The target was an isochorismatase hydrolase from Alphaproteobacteria. Its binding site was a helical patch with an exposed tryptophan and several small nonpolar side chains, bordered by acidic residues.

Target sequence: MSLETGLLRGDLRGGCMHLCIDMQNLFGPASPWHVPWIEAILPNIVDICSQRSEETIFTRFIPPRSPDAALGAWRGYYRKWETLTLNRIDPSFIDLVDPLGDFSPPAVVLDKTVYSPWTEGFLQRYLHKRRVHTLIVSGAETDLCVLATLLGAVDRGYRVIIVHDAVCSVFDQTHDAIISLCHQRFSEQLELVCTDELIDSWR

Starting minibinder, 81 residues: MSLEEKMKKLIEEIKKEYEEEVPKDYSWMSKEELERNFERFMKYYLKLYEKGKISEEQALKDLEKNVKLILNAIVRRSKER

Predicted starting complex, target first:
Amino acid sequence: MSLETGLLRGDLRGGCMHLCIDMQNLFGPASPWHVPWIEAILPNIVDICSQRSEETIFTRFIPPRSPDAALGAWRGYYRKWETLTLNRIDPSFIDLVDPLGDFSPPAVVLDKTVYSPWTEGFLQRYLHKRRVHTLIVSGAETDLCVLATLLGAVDRGYRVIIVHDAVCSVFDQTHDAIISLCHQRFSEQLELVCTDELIDSWR
Amino acid sequence: MSLEEKMKKLIEEIKKEYEEEVPKDYSWMSKEELERNFERFMKYYLKLYEKGKISEEQALKDLEKNVKLILNAIVRRSKER
């Protein structure tokens, strides 16, 4: 069964912002946290950013300095993943995958220390100041940071567009389950598009 | 033969390799969406090659990797019912 896709709530005009989630070398082929689909969705994201760099925010996930610097249950997590803490990683792992960094400026880079870009408050203040009402979401991982982004956006009343061929996860089944969940539970707030439809319909 | 022609030939060869395994009636991604994604891969790697950022050999290797990644995912999903 195919999911209903398309811009169900009209074309995209002003007040839109593209959120590109955690497209970093930390999830690239040199990392233990490699998400192979990053390479496959990257050309789609580059096409979006090539047209809309002024309307793009890149998020970056920033690990703690060490396990002991992590909050609560994150300490146990980072004891398992100590080699991926800031004191231990190659500094280039934090950087956006090439060539995404070339879009900033004018794109904005927003760092976060947890899955959700909403937790620390800067994203909502930035979007409010610019009178943004519609968010276009790409990046990784569909079932982690992307999911947290989608739920926070729905809670805050945004119209949300998921670019389904520009989000990915290392796990096919959970990726598909999250896309299906969004379709089934949030059909009034979330819309699914492919990259071509997004580009053709934005202005 | 140009790189673009080599890329098109490579995609068609890979599609033939997968023809028996990819179901006709089911796809997590429509056939039209699949073809547009393959075209986008080609344009992306061709542009990198033209800018001198990757070799012809690397462009073909990366294209093949992405095309096979998508086709393998279609096959896996078709087996899960």
């Amino acid at each position: 069964m195919s999911l209903e896709t398309g811009l169900l709530r009209g074309d995209l005009r002003g007040g839109c912002m593209h959120l590109c989630i955690d497209m970093q070398n930390l999830f690239g082929p040199a990392s233990p946290w490699h998400v192979p689909w990053i390479e496959a969705i990257l050309p789609n994201i580059v096409d979006i950013c090539s047209q809309r760099s002024e309307e793009t925010i890149f998020t970056r996930f920033i690990p703690p300095r060490s396990p002991d610097a992590a909050l609560g249950a994150w300490r146990g997590y980072y004891r398992k993943w100590e080699t991926l803490t800031l004191n231990r990683i190659d500094p280039s792992f934090i950087d956006l995958v090439d060539p995404l960094g070339d879009f900033s400026p004018p794109a904005v880079v927003l760092d976060k220390t947890v899955y959700s870009p909403w937790t620390e408050g800067f994203l909502q203040r930035y979007l409010h100041k610019r009178r943004v009402h519609t968010l276009i979401v790409s990046g990784a991982e569909t079932d982690l940071c992307v999911l947290a982004t989608l739920l926070g956006a729905v809670d805050r009343g945004y119209r949300v567009i998921i670019v389904h061929d520009a989000v990915c996860s290392v796990f096919d089944q959970t990726h598909d389950a999250i896309i299906s969940l969004c379709h089934q539970r949030f059909s009034e707030q979330l819309e699914l598009v492919c990259t071509d439809e997004l580009i053709d319909s934005w202005r | 033969m140009s790189l673009e022609e080599k890329m098109k030939k490579l995609i068609e060869e890979i599609k033939k390799e997968y023809e028996e395994e990819v179901p006709k009636d089911y796809s997590w991604m429509s056939k039209e969406e699949l073809e547009r994604n393959f075209e986008r891969f080609m344009k992306y790697y061709l542009k990198l090659y033209e800018k001198g950022k990757i070799s012809e050999e690397q462009a073909l290797k990366d294209l093949e990797k992405n095309v096979k990644l998508i086709l393998n995912a279609i096959v896996r999903r078709s087996k899960e019912r």

All structures and effects on binding described here were computed, and none was measured. Each mutant carried two binder mutations and was compared with the running best, initially the starting design.

The first mutant combined W28L and K65R. In a binder loop, Trp28 had rested on the target's Trp37, while Lys65 in helix 3 had no steady partner. The pair was expected to help, and this mutant became the running best. Leu28 lay against the target's Leu3 and His164, and Arg65 reached its Glu39. Either new contact could explain the gain.

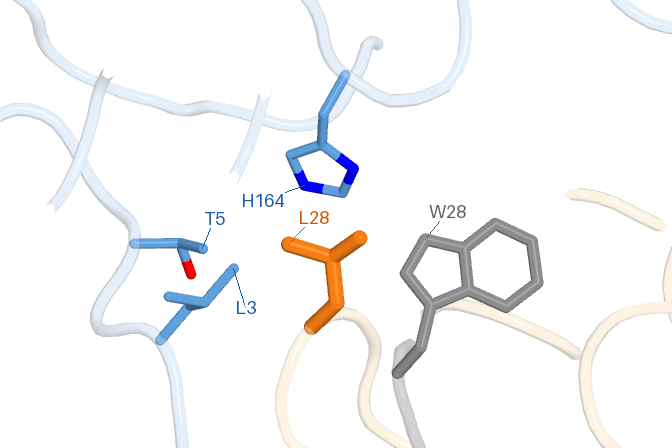
W28L near the target's Leu3, Thr5 and His164, with the old binder overlaid on the new pose (old side chain gray, new orange, target residues blue). Here and below, any dashes link polar atoms that lie close in one sampled model; the discussion ignores those that don't recur across predictions.

Next came S27L and N66Q. The binder's Ser27, in the loop, had grazed the target's Ser2, and Asn66 in helix 3 had hydrogen-bonded to the target's Glu39 backbone and touched its Ala40. This was expected to hurt badly. Leu27 met the target's Leu3 and Asp176, Gln66 bonded to the Ala40 backbone instead, and the binder's Arg65 left Glu39. The longer amide may have disturbed a close fit.

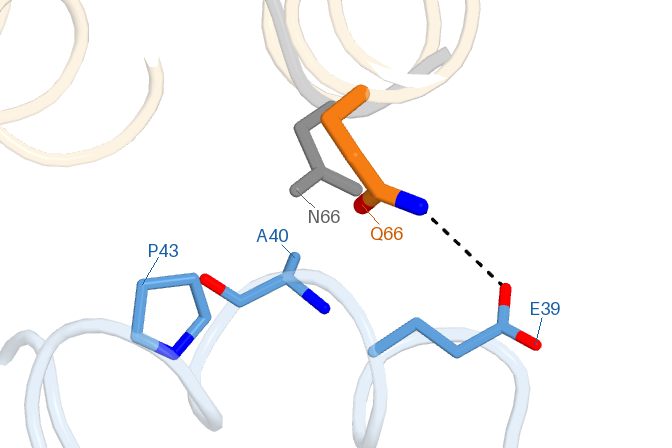
N66Q beside the target's Glu39, Ala40 and Pro43.

Y44W and E80D changed a helix 2 tyrosine lying on the target's Pro43 and Val46, and a tail glutamate hydrogen-bonded to its Gln173. They were expected to hurt greatly. Trp44 added the target's Leu42 and Pro99 to its contacts, but Asp80 sat near the target's Asp176. Charge repulsion or the larger ring may have outweighed the extra coverage.

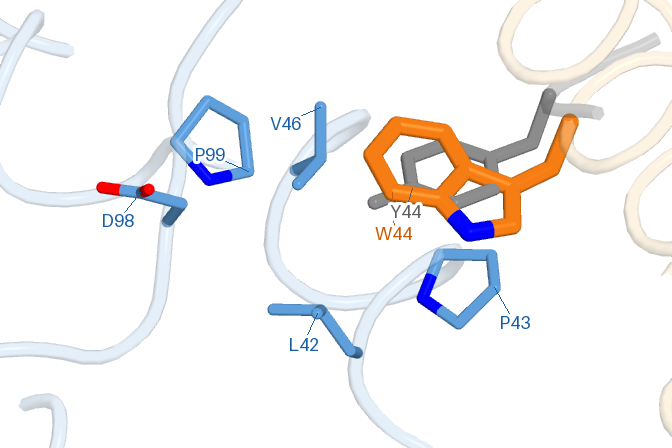
Y44W among the target's Leu42, Pro43, Val46 and Pro99.

L28A and R65T replaced the binder residues touching the target's Leu3, His164 and Glu39. The mutant was expected to hurt binding considerably. Ala28 only brushed Leu3 and Thr65 had no lasting contact, suggesting that these side chains were too short.

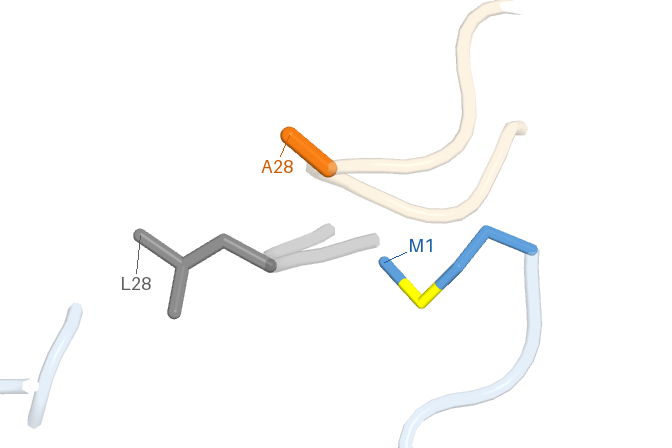
L28A near the target's Met1, with the old binder overlaid on the new pose.

R40Q was paired with Y44W. The binder's Arg40, in helix 2, had touched the target's Pro43, Asn44 and Thr195 and formed salt bridges with its Asp47 and Asp196, while Tyr44 covered the neighbouring nonpolar patch. The pair was expected to hurt severely, and the binder could not be placed reliably. Neutral glutamine cannot form those salt bridges, a plausible contributor.

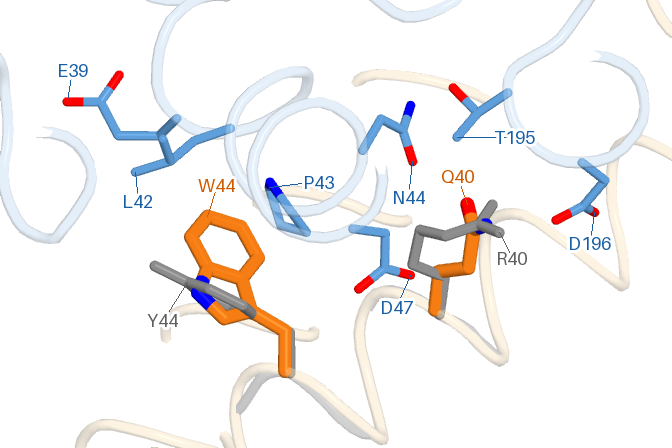
R40Q and Y44W overlaid on the earlier pose, near the target's Pro43, Asp47 and Asp196.

In helix 3, R65K and L69I altered the binder's contacts with the target's Glu39 and Trp37, respectively. They were expected to hurt. Ile69 stayed on Trp37, but Lys65 scarcely reached Glu39. Lysine's shorter reach or isoleucine's branching near the backbone may have loosened the fit.

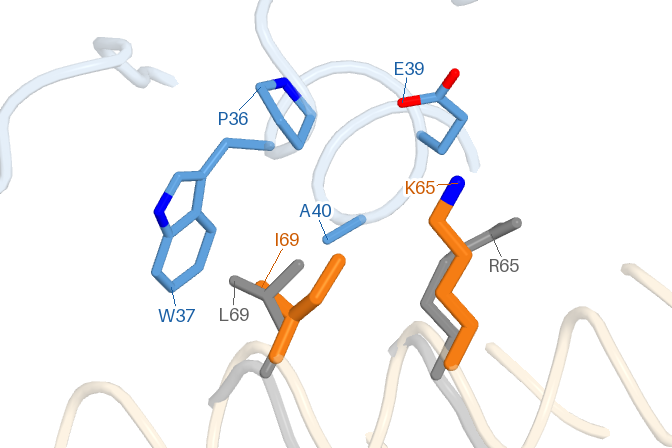
L69I and R65K by the target's Trp37 and Glu39.

K24E changed a binder loop residue with no steady partner, and F41R a helix 2 ring resting on the target's Ala40 and Pro43. Together they were expected to hurt. Glu24 remained free, while Arg41 kept Pro43 and hydrogen-bonded to the target's Asn44 and Ala40 backbone. The binder's Asn66 and Ile70 lost their packing against the target's Ala40 and Trp37, so accommodating arginine may have cost helix 3 its fit.

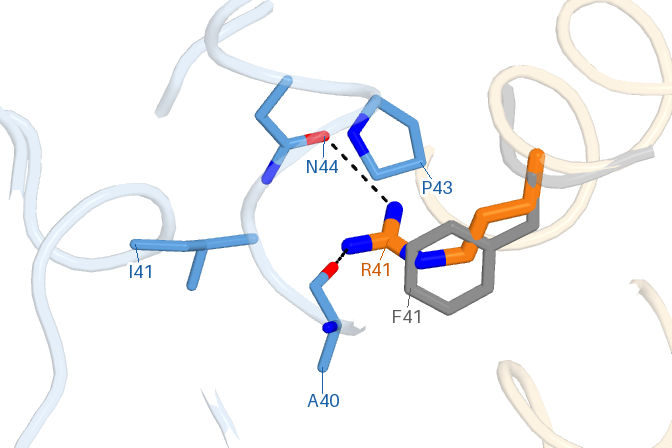
F41R beside the target's Ala40, Pro43 and Asn44.

L28R and R36S replaced the leucine on the target's Leu3 and His164 and a helix 2 arginine salt-bridged to its Asp196. Binding was expected to stay about the same, and neither mutation was kept. Arg28 hydrogen-bonded to the target's His175 and paired with its Asp176, while Ser36 hydrogen-bonded to Asp196. The new salt bridge perhaps offset what was lost.

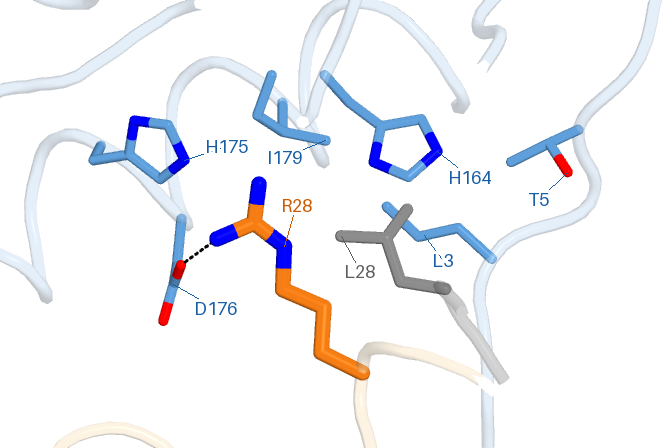
L28R with the target's Leu3, His164, His175 and Asp176.

Near the binder's C-terminus, R76E and E80T changed an arginine paired with the target's Asp172 and the glutamate bonded to its Gln173. This mutant was expected to hurt. Neither new residue held a contact, and the binder's Leu28 lost its packing, although its Arg77 picked up Asp172. Glutamate at position 76 probably suited this acidic edge poorly.

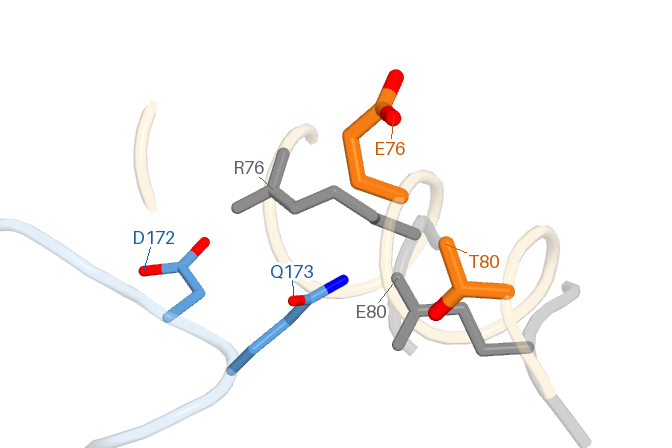
R76E and E80T near the target's Asp172 and Gln173.

R65L came with A73E. The binder's Arg65 had lain along the target's Glu39, and Ala73, also in helix 3, against the target's Trp37. The mutations were expected to hurt sharply, and no dependable pose emerged. A larger, charged side chain may not have fitted where alanine met the indole ring.

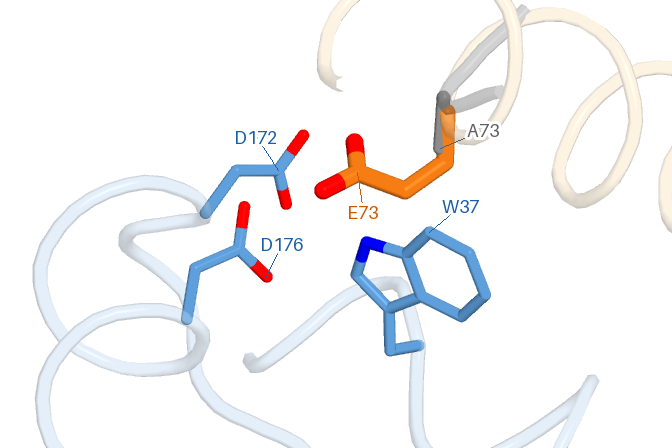
A73E overlaid on the earlier pose, near the target's Trp37, Asp172 and Asp176.

S27M and N37I replaced the serine grazing the target's Ser2 and a helix 2 asparagine hydrogen-bonded to its Asn44. They were expected to hurt substantially. Met27 still only skimmed Ser2, Ile37 found no partner, and the binder's Leu28 and Glu33 lost their packing. Isoleucine's side chain cannot hydrogen-bond, which may have loosened this region.

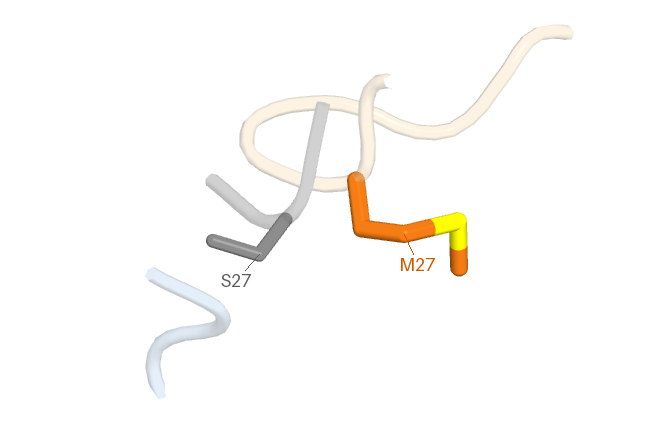
S27M, with the old binder overlaid on the new pose and no target residue close enough to draw.

Y44I and L69Y changed the binder's ring on the target's Pro43 and Val46 and its leucine on the target's Trp37. The combination was expected to hurt badly. Its pose was too uncertain to assign contacts, so lost coverage at position 44 and crowding at 69 were only possibilities.

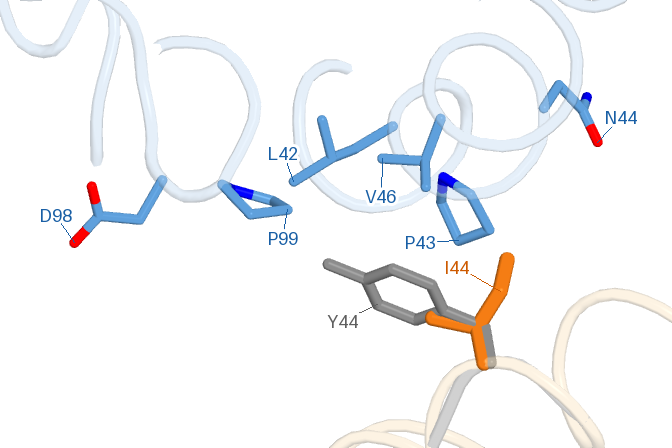
Y44I overlaid on the earlier pose, near the target's Leu42, Pro43 and Val46.

N66Y and R77Y put tyrosines into helix 3, where Asn66 had bonded to the target's Glu39 backbone and Arg77 had paired with the target's Asp176. This was expected to hurt greatly, and the model settled on no clear arrangement. A ring may have been too bulky so near the target's backbone, and tyrosine could not replace arginine's charge.

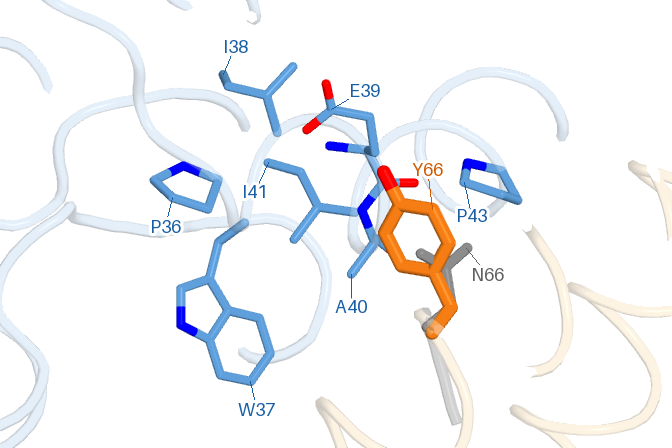
N66Y overlaid on the earlier pose, near the target's Trp37, Glu39 and Ala40.

L28R and F41R were then combined, replacing the leucine on the target's Leu3 and His164 and the phenylalanine on its Ala40 and Pro43. The two were expected to hurt considerably. Arg28 again engaged the target's His175 and Asp176, and Arg41 its Ala40 backbone, but the binder's Leu69 came off the target's Trp37. Both mutants containing Arg41 thus lost a contact with that tryptophan, a possible cause.

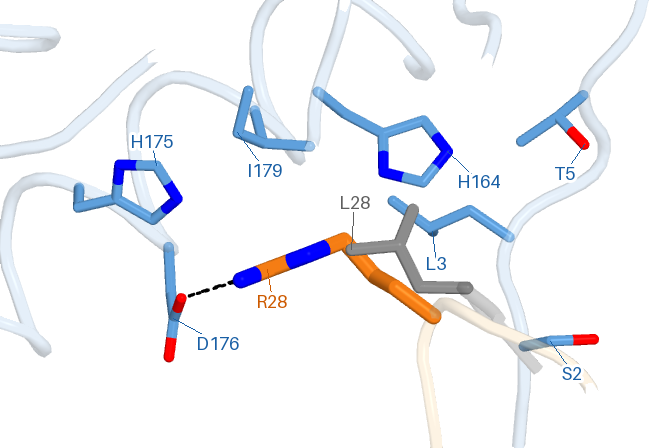
L28R among the target's Leu3, His164, His175 and Asp176.

R40Y and Y44V altered the binder arginine bridging the target's Asp47 and Asp196 and the tyrosine over its Pro43 and Val46. They were expected to hurt severely. No trustworthy pose was found, plausibly because helix 2 gave up both a charge and a broad ring.

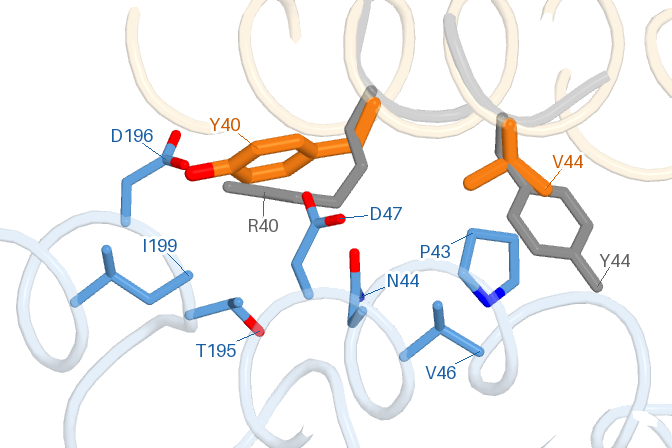
R40Y and Y44V overlaid on the earlier pose, near the target's Pro43, Val46, Asp47 and Asp196.

L28S and R40F replaced the leucine on the target's Leu3 and His164 and that same bridging arginine. This pair too was expected to hurt badly, leaving the binder's placement unresolved. Serine offers little nonpolar surface, and phenylalanine probably made a poor neighbour for two aspartates.

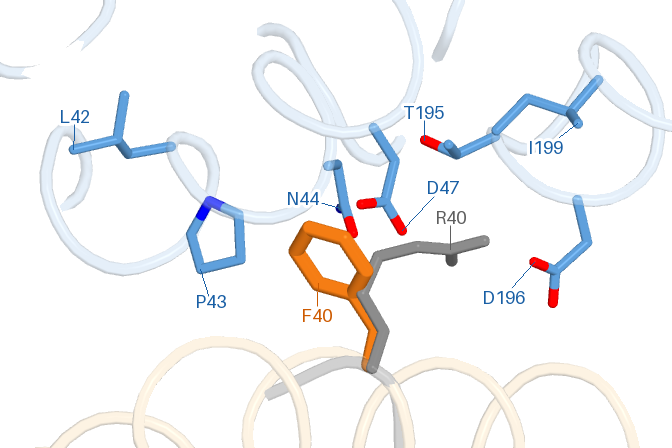
R40F overlaid on the earlier pose, near the target's Asn44, Asp47 and Asp196.

M29I accompanied R65K. In the binder's loop, Met29 had lightly touched the target's His164 and Asp165, while Arg65 lay on the target's Glu39. The mutant was expected to hurt binding markedly. Neither new side chain kept a contact, and the binder's Leu28 lost His164. Isoleucine may have shifted the loop, compounding lysine's shorter reach.

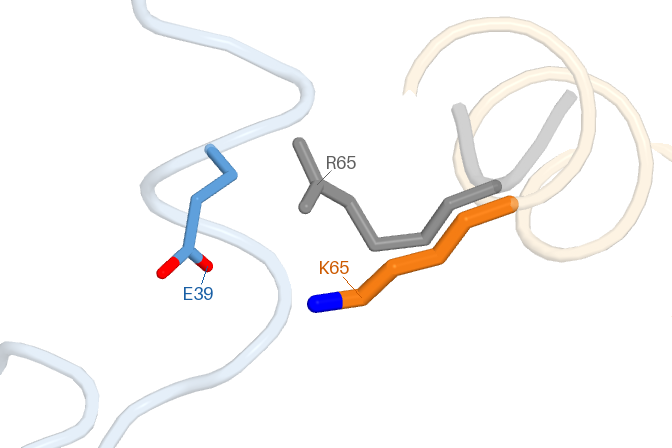
R65K beside the target's Glu39.

F41Q and L69M changed the phenylalanine on the target's Ala40 and Pro43 and the leucine on its Trp37. They were expected to help greatly, and both joined the running best. Gln41 kept Pro43 and hydrogen-bonded to the Ala40 backbone, while Met69 covered the target's Pro36 as well as Trp37. The binder's Leu28 traded packing on the target's His164 for a backbone hydrogen bond, its Met29 settled on the target's Asp165, and its Asn37 switched from the target's Asn44 to Asp165. Arg41 had also bonded to Ala40, so that bond alone seemed insufficient. Glutamine may have supplied it with less disruption, or flexible methionine may have fitted better.

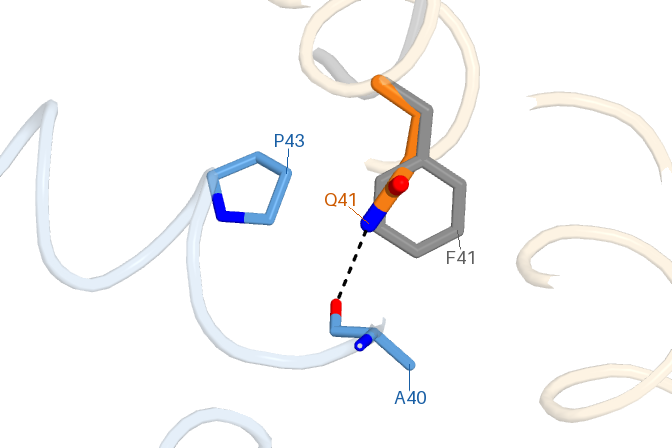
F41Q beside the target's Ala40 and Pro43.

This mutant, carrying W28L, F41Q, K65R and L69M, was the best overall. Its modelled interface was confident, and it was predicted to bind far better than the starting design.

Final sequence: MSLEEKMKKLIEEIKKEYEEEVPKDYSLMSKEELERNFERQMKYYLKLYEKGKISEEQALKDLERNVKMILNAIVRRSKER

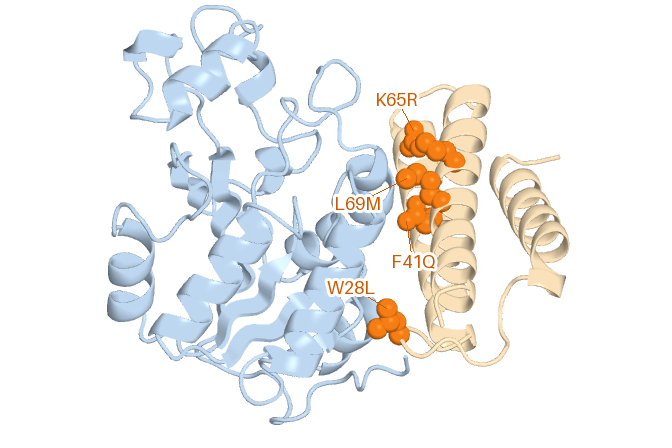
The final complex, with the target pale blue, the binder pale orange and side chains that differ from the start as orange spheres.

Because mutations came in pairs, preferences at single positions remained inferences. The predictions favored nonpolar cover for the target's Trp37, supplied by the binder's Met69, Ile70 and small Ala73. Along the adjoining target helix they favored the binder's Gln41 and Asn66 as compact amides bonding to backbone, its Tyr44 over the nonpolar patch, and its Arg65 reaching the target's Glu39. Leucine suited binder position 28, and a hydrogen-bonding side chain position 37. The acidic border called for arginines, with the binder's Arg40 between the target's Asp47 and Asp196, and the binder's Arg76 and Arg77 facing the target's Asp172 and Asp176. The predictions disfavored mutants that removed the charge at binder position 40, replaced Tyr44 or Arg65, enlarged Asn66, made position 28 small, put arginine at 41, or introduced acids at 73 or 76.